# Minibinder variants against a Streptomycetaceae barstar domain protein

The target was a barstar (barnase inhibitor) domain-containing protein from Streptomycetaceae.

Target sequence: MTEHVLELDLDGVTDKAALMDRCARHLELPDWFPRNWDALADSLTGLPDGPESGPVLVVVRNWRQYAKSRPEEWEIAQEVFSSAVDLAPALSVVLALGGSS

Starting minibinder: DKYFLFELLRNGGGPPVALLLDKNYVTVATVYFDEDRREWYAVINGERYYFTDPSNDGILAFVEEKLQ

Predicted complex (target, then binder):
């Protein structure tokens, strides 16, 4: 089984607006994507049904700057990703822990 | 490094499950916490191996040794 890998690179992200723009670009969301948590949650559950239909792995890199700058928002972001994983069996999300980020 | 460590996000806030993936994002090990023993373990090629150092470097070193 071949997963489609999407790299979500959060380098330089320090607030919600920057996070939403990065998600739109790196997860290839449409320009009209409403930049709020509920819309992100819906968009994430739909990733396996996109043009490359099938299993999707989202790899989140360089997230520690955002987590430090906006810890409460980071908690919400993790809940949004985790809830989407729970609802979409073909979706996996991982946080890079090593120095490769 | 041949392997890279990731935290798997899951709903419900349970103990973290970490993954080691190779450069092609293929899973080579999965890391769990055994609640009964209060110890960490890795599953590698279907076998469970307990280890003591759950730091990122500790996990990487342990799994790399087992995969040799």
């Amino acid at each position: 089984m071949t997963e489609h890998v999407l790299e979500l690179d959060l380098d330089g992200v320090t607030d919600k607006a920057a996070l939403m723009d990065r998600c739109a670009r790196h997860l290839e969301l449409p320009d009209w994507f409403p930049r709020n948590w509920d819309a992100l949650a819906d968009s994430l559950t739909g990733l396996p049904d996109g043009p490359e239909s099938g299993p999707v792995l989202v790899v989140v890199r360089n997230w520690r700057q955002y987590a430090k700058s906006r810890p409460e928002e980071w908690e919400i972001a993790q809940e949004v990703f985790s809830s989407a994983v729970d609802l979409a069996p073909a979706l996996s999300v991982v946080l890079a822990l090593g120095g490769s980020s | 490094d041949k392997y890279f460590l990731f935290e798997l996000l899951r709903n419900g806030g349970g103990p973290p499950v970490a993954l080691l993936l190779d450069k092609n994002y293929v899973t080579v090990a999965t890391v769990y916490f055994d609640e009964d023993r209060r110890e960490w373990y890795a599953v590698i090629n279907g076998e469970r191996y307990y280890f003591t150092d759950p730091s990122n470097d500790g996990i990487l070193a342990f799994v790399e040794e087992k995969l040799q």

All structures and binding outcomes described here were computed, and none was measured.

## Trial 1: F6->P

Binder edit F6->P was far inferior by the score to the starting design, which remained the reference. F6, in the binder's first strand, had rested against target V59, V94, L95 and A96, while its neighbors L5 and E7 hydrogen-bonded to the target backbone. With proline, no reliable complex emerged. Proline removes the large hydrophobic side chain and distorts strands, so it probably upset both the packing and the backbone pairing.

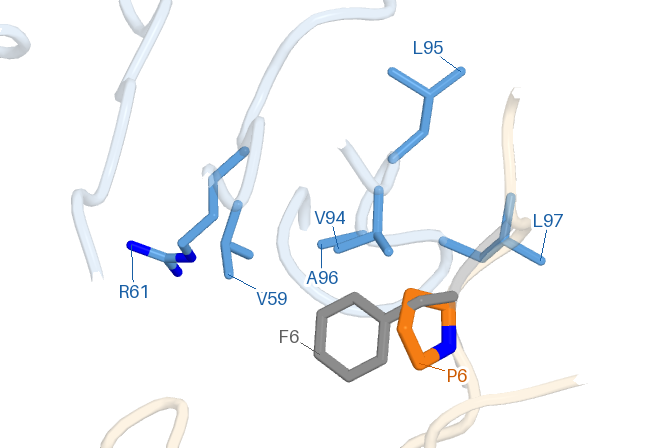
Binder edit F6->P, with the old side chain gray, the new one orange, and target V59, R61 and V94 to L97 blue. Here and below, any dashes link polar atoms that lie close in one sampled model; only those that persist from model to model count as bonds in the text.

## Trial 2: Y25->E/N56->F

The pair Y25->E/N56->F was predicted to diminish binding sharply and was dropped. Binder loop residue Y25 had lain against target V5, E7, L57 and V59, hydrogen-bonding to target E7 and R61. N56, in the binder's helix, had only grazed target L97. The variant could not be placed with confidence. Glutamate would cover less hydrophobic surface and might repel target E7, but the edits' effects could not be separated.

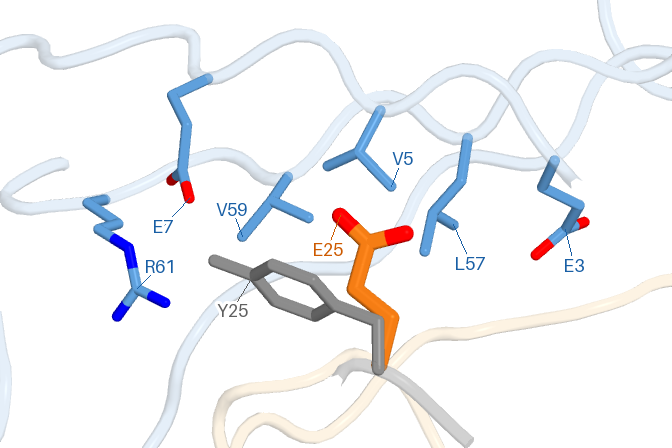
Y25->E, with the variant laid onto the reference pose, near target V5, E7, L57, V59 and R61.

## Trial 3: L9->Y/N11->K

Together, the binder loop edits L9->Y/N11->K were computed to be favorable, and the variant became the reference. Y9 kept leucine's contacts with target V93 and L95, including the backbone hydrogen bond to V93. It also reached Q78, F81 and S82 on a target helix, hydrogen-bonding to Q78.

Binder N11 had sat against target S82, S83 and D86, whereas K11 touched P89 and hydrogen-bonded to the backbone of V85, A88, P89 and L91. Elsewhere, the backbone of binder G12 gained a hydrogen bond to target D86, and binder E7 lost its packing against target L95. Either longer side chain could have supplied the gain.

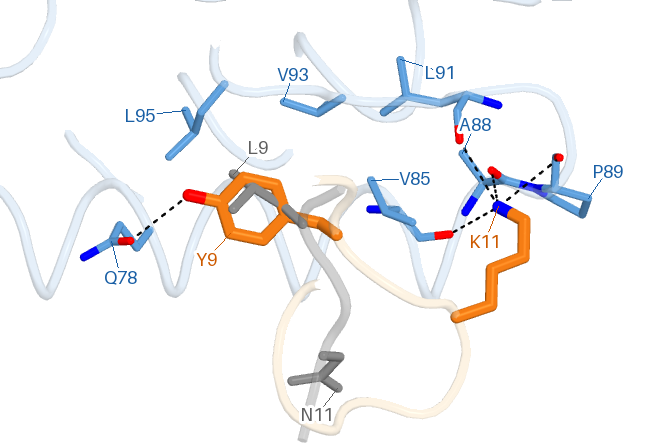
L9->Y/N11->K among target Q78, V85, A88, P89, L91, V93 and L95.

## Trial 4: Y9->L

Y9->L, which restored the binder's starting leucine, was superior by the score and was carried forward. L9 gave up tyrosine's contacts with target Q78, F81 and S82 but held on to V93 and L95. Binder K11 now leaned against target D86, while binder L8 lost contact with target V94 and binder G12 lost its bond to D86.

Tyrosine's wider reach thus brought no advantage, perhaps because an aliphatic side chain fits this hydrophobic spot more easily. The new reference differed from the start only by N11->K, which isolated the lysine as a predicted benefit.

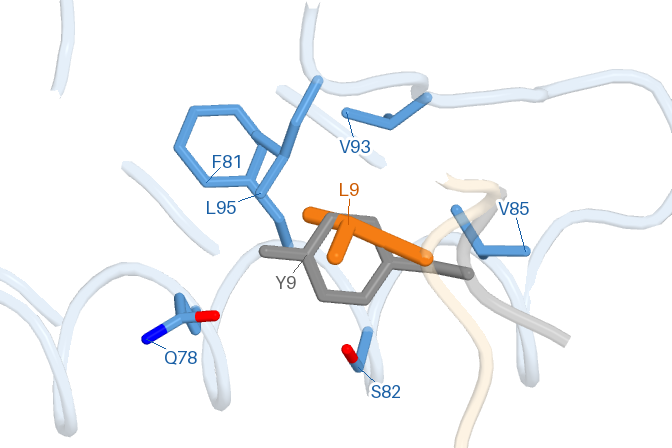
Y9->L beside target Q78, F81, S82, V85, V93 and L95.

## Trial 5: F6->I

F6->I was computed to be highly unfavorable, so the binder kept F6. Phenylalanine had covered target V59, V94, L95 and A96, and the isoleucine variant found no dependable binding position. Hydrophobicity alone was evidently insufficient. Isoleucine is shorter and branches next to the backbone, so it may have been unable to extend across this patch.

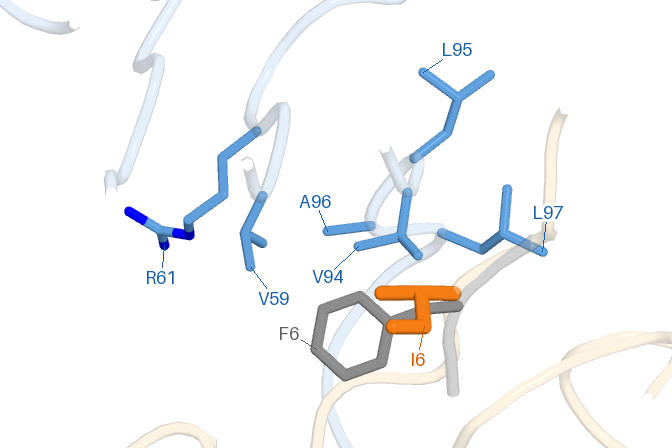
F6->I facing target V59, R61 and V94 to L97.

## Trial 6: E7->Q

In the binder's first strand, E7->Q was predicted to diminish binding and was not retained. Q7 preserved glutamate's backbone hydrogen bond with target L95 and its contact with L97, and even added packing against L95. These contacts did not explain the loss. Since the side chains are similar in size, the negative charge may have mattered.

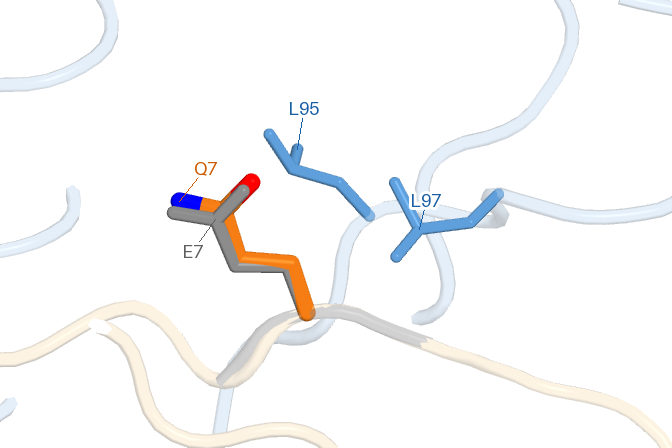
Binder edit E7->Q next to target L95 and L97.

## Trial 7: L5->F

With L5->F, the binder was far inferior by the score, and the reference stood. L5, in the first strand, had both paired with the backbone of target L97 and nestled against that residue. No trustworthy pose was obtained for the variant. A broad, rigid ring may have crowded a position where the strands needed to lie close together.

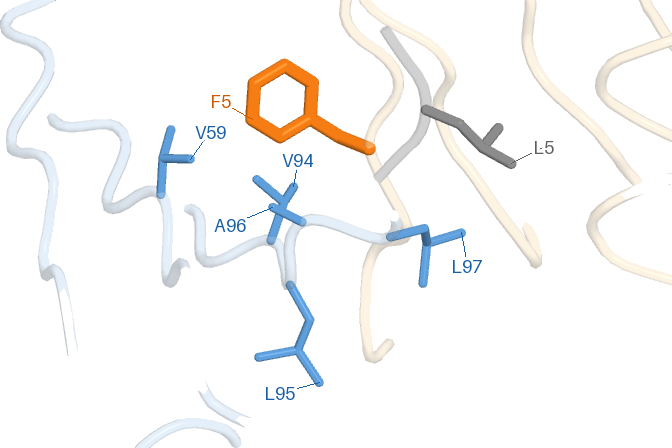
L5->F near target V59 and V94 to L97.

## Trial 8: L9->P

L9->P was predicted to diminish binding greatly and was discarded. Binder P9 touched target Q78, F81 and V93, but lacked leucine's contact with L95 and its backbone hydrogen bond to V93. Binder K11 also came away from target D86. Proline has no amide hydrogen to donate and restricts the backbone, so broken pairing at this end of the strand was a likely cause.

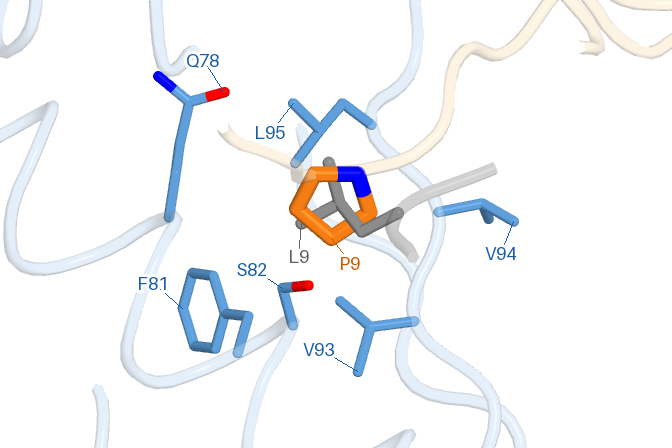
L9->P with target Q78, F81, S82 and V93 to L95.

## Trial 9: R10->E/Y25->K

The binder loop edits R10->E/Y25->K were computed to be strongly unfavorable, and neither was kept. R10 had merely brushed target S82, whereas Y25 had covered target V5, L57 and V59 and hydrogen-bonded to target E7 and R61. The variant's placement was uncertain. Losing the tyrosine was a plausible cost, although the charge reversal at position 10 could also have contributed.

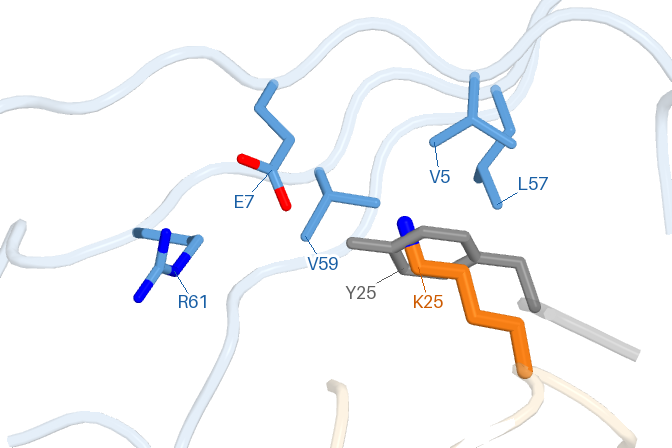
Y25->K near target V5, E7, L57, V59 and R61.

## Trial 10: L5->E/L19->F

By the score, L5->E/L19->F was greatly inferior, leaving the reference in place. Binder L5 had paired with and pressed against target L97, and L19, in the binder's second strand, had made only glancing contact with target V94. No convincing complex was predicted. A charge beside L97, extra bulk near V94, or both could have been responsible.

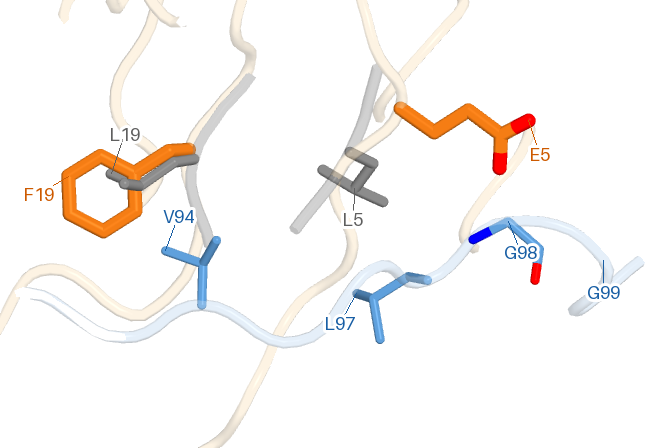
L5->E/L19->F, with the variant laid onto the reference pose, beside target V94, L97, G98 and G99.

## Trial 11: A18->Y

A18->Y was predicted to boost binding and joined N11->K in the reference. A18, in the binder's second strand, had made no consistent contact with the target. Tyrosine reached target L97, and binder N56 settled against that residue too. The ring probably helped bury a hydrophobic side chain already flanked by binder L5 and E7, extending the interface without sacrificing existing contacts.

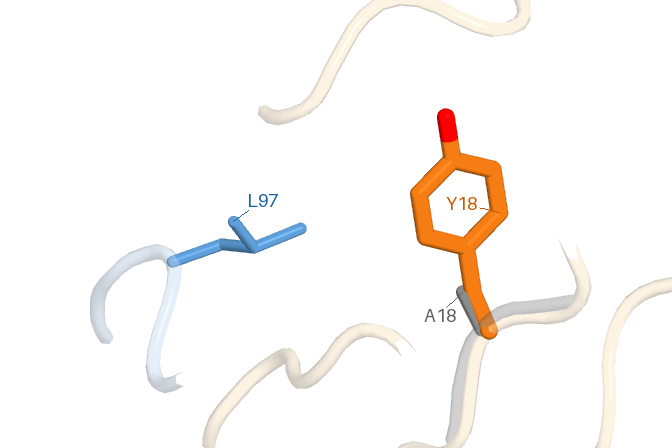
A18->Y alongside target L97.

## Trial 12: F6->M

F6->M was computed to be roughly neutral, and the reference retained phenylalanine. Binder M6 covered the same target residues, V59, V94, L95 and A96. Binder Y25 lost its contact with target L57 and its hydrogen bond to R61, and binder N56 drew back from target L97, with little net effect. Methionine's tolerance, set against the isoleucine result, suggested that hydrophobic reach and shape mattered more here than aromaticity.

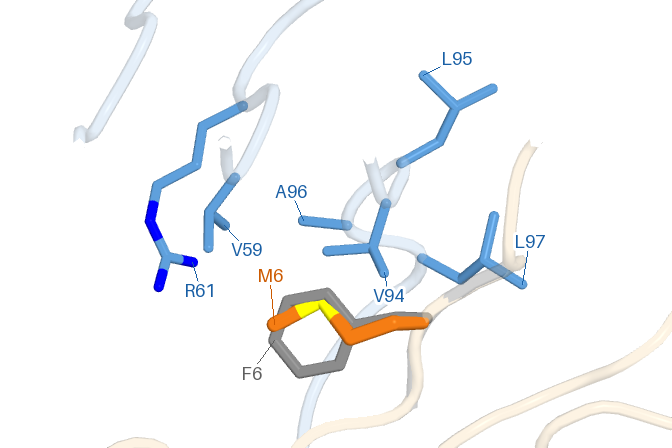
F6->M facing target V59, R61 and V94 to L97.

## Trial 13: Y25->K

On its own, Y25->K was inferior by the score and was set aside. Binder K25 still touched target V5 and formed a salt bridge with target E7. However, it lost tyrosine's contacts with L57 and V59, and put a positive charge near target R61 where there had been a hydrogen bond. The salt bridge apparently could not repay those costs. The drop was milder than with R10->E/Y25->K, but the reference had changed, so the difference could not be assigned to R10->E.

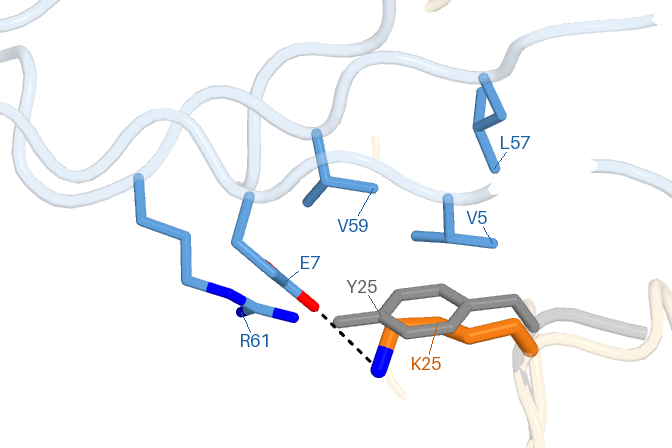
Y25->K among target V5, E7, L57, V59 and R61.

## Trial 14: L9->I

Predicted binding was essentially unchanged by L9->I, and leucine stayed. In this reference, binder L9 touched target F81, V93 and L95 and paired with the backbone of V93. Isoleucine did the same and also met target S82. Unlike position 6, this loop site seemed to accept branching close to the backbone.

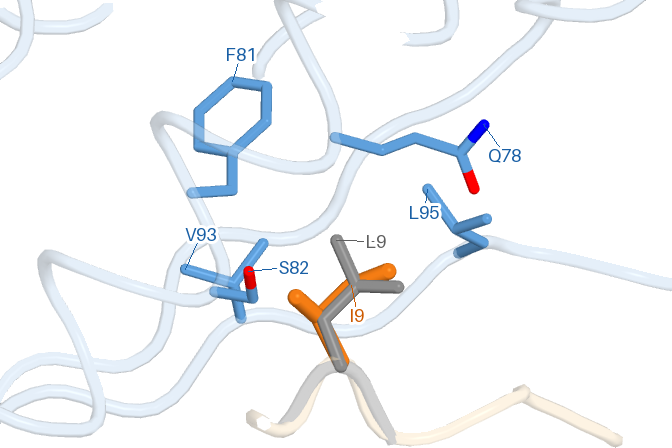
L9->I beside target Q78, F81, S82, V93 and L95.

## Trial 15: E7->P/K11->D

Combining E7->P/K11->D was computed to be very unfavorable, and the reference was kept. Binder E7 had bonded to the backbone of target L95 and touched L97, while binder K11 had rested on target D86. The variant had no reliable pose. Proline could have interrupted strand pairing, and aspartate could have repelled D86, but neither edit was tested alone.

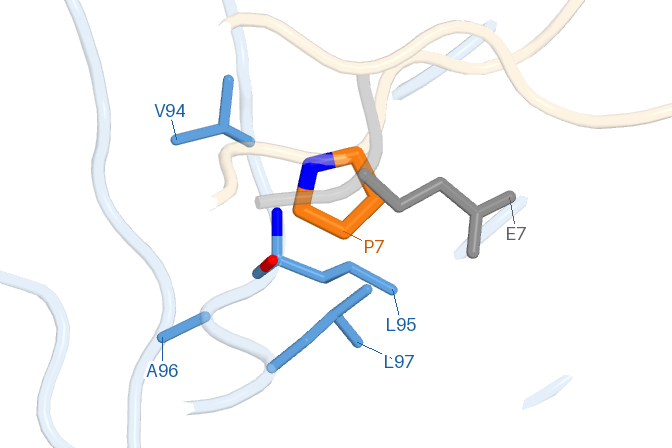
E7->P, with the variant laid onto the reference pose, along target V94 to L97.

## Trial 16: D1->R/Y3->F

D1->R/Y3->F was about level with the reference by the score and was not adopted. Neither original residue, in the binder's N-terminal loop, had held a lasting target contact. R1 skimmed target S100, F3 lay against S100 and formed backbone hydrogen bonds with it, and binder F4 gained contact with target G98. These additions involved the target's glycine- and serine-rich tail, whose likely flexibility may have limited their value.

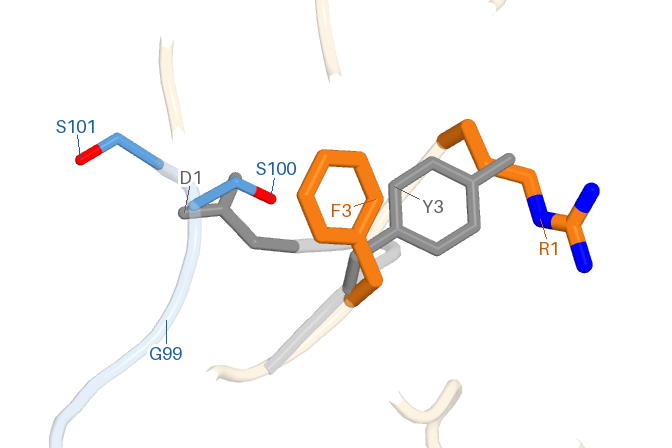
D1->R/Y3->F near target G99, S100 and S101.

## Trial 17: F6->D/E7->V

The first-strand edits F6->D/E7->V were predicted to diminish binding severely and were rejected. Binder F6 had covered target V59, V94, L95 and A96, and binder E7 had paired with L95 and touched L97. The altered binder could not be positioned reliably. Burying aspartate against a hydrophobic patch would be costly, though replacing E7 may have added to the loss.

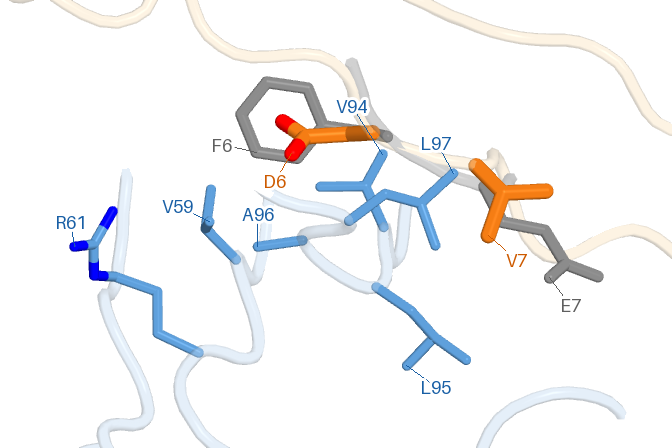
F6->D/E7->V facing target V59, R61 and V94 to L97.

## The final design: N11->K/A18->Y

The best design overall carried N11->K/A18->Y. It was far superior to the start by the score, and its interface was predicted with confidence.

Final sequence: DKYFLFELLRKGGGPPVYLLLDKNYVTVATVYFDEDRREWYAVINGERYYFTDPSNDGILAFVEEKLQ

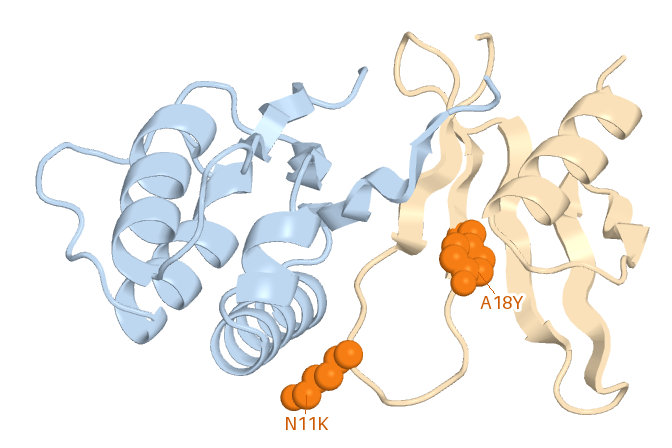
The whole final complex, with the target pale blue, the binder pale orange, and the side chains changed by N11->K/A18->Y as orange spheres.

## What this target wants from a binder

The predictions favored a binder that paired its backbone with the target strand from V93 to G98: binder L5 with L97 and G98, E7 with L95, and L9 with V93. Along that stretch, they favored leucine at position 5, a long hydrophobic side chain such as phenylalanine or methionine at 6, glutamate over glutamine at 7, and leucine or isoleucine at 9.

Around this core, they favored lysine at binder position 11, near target D86, and tyrosine at 18, covering target L97 together with binder N56. Tyrosine at 25 appeared to suit a mixed target surface, offering a ring to V5, L57 and V59 and hydrogen bonding to E7 and R61.

The predictions argued against proline within the pairing stretch, phenylalanine at 5, isoleucine at 6 and lysine at 25, and ranked tyrosine below leucine at 9. Acidic residues at 5, 6, 10, 11 and 25 appeared only in strongly unfavorable double edits, so they remained suspect without being individually shown to harm. Extra contacts with the target's tail brought no clear predicted benefit.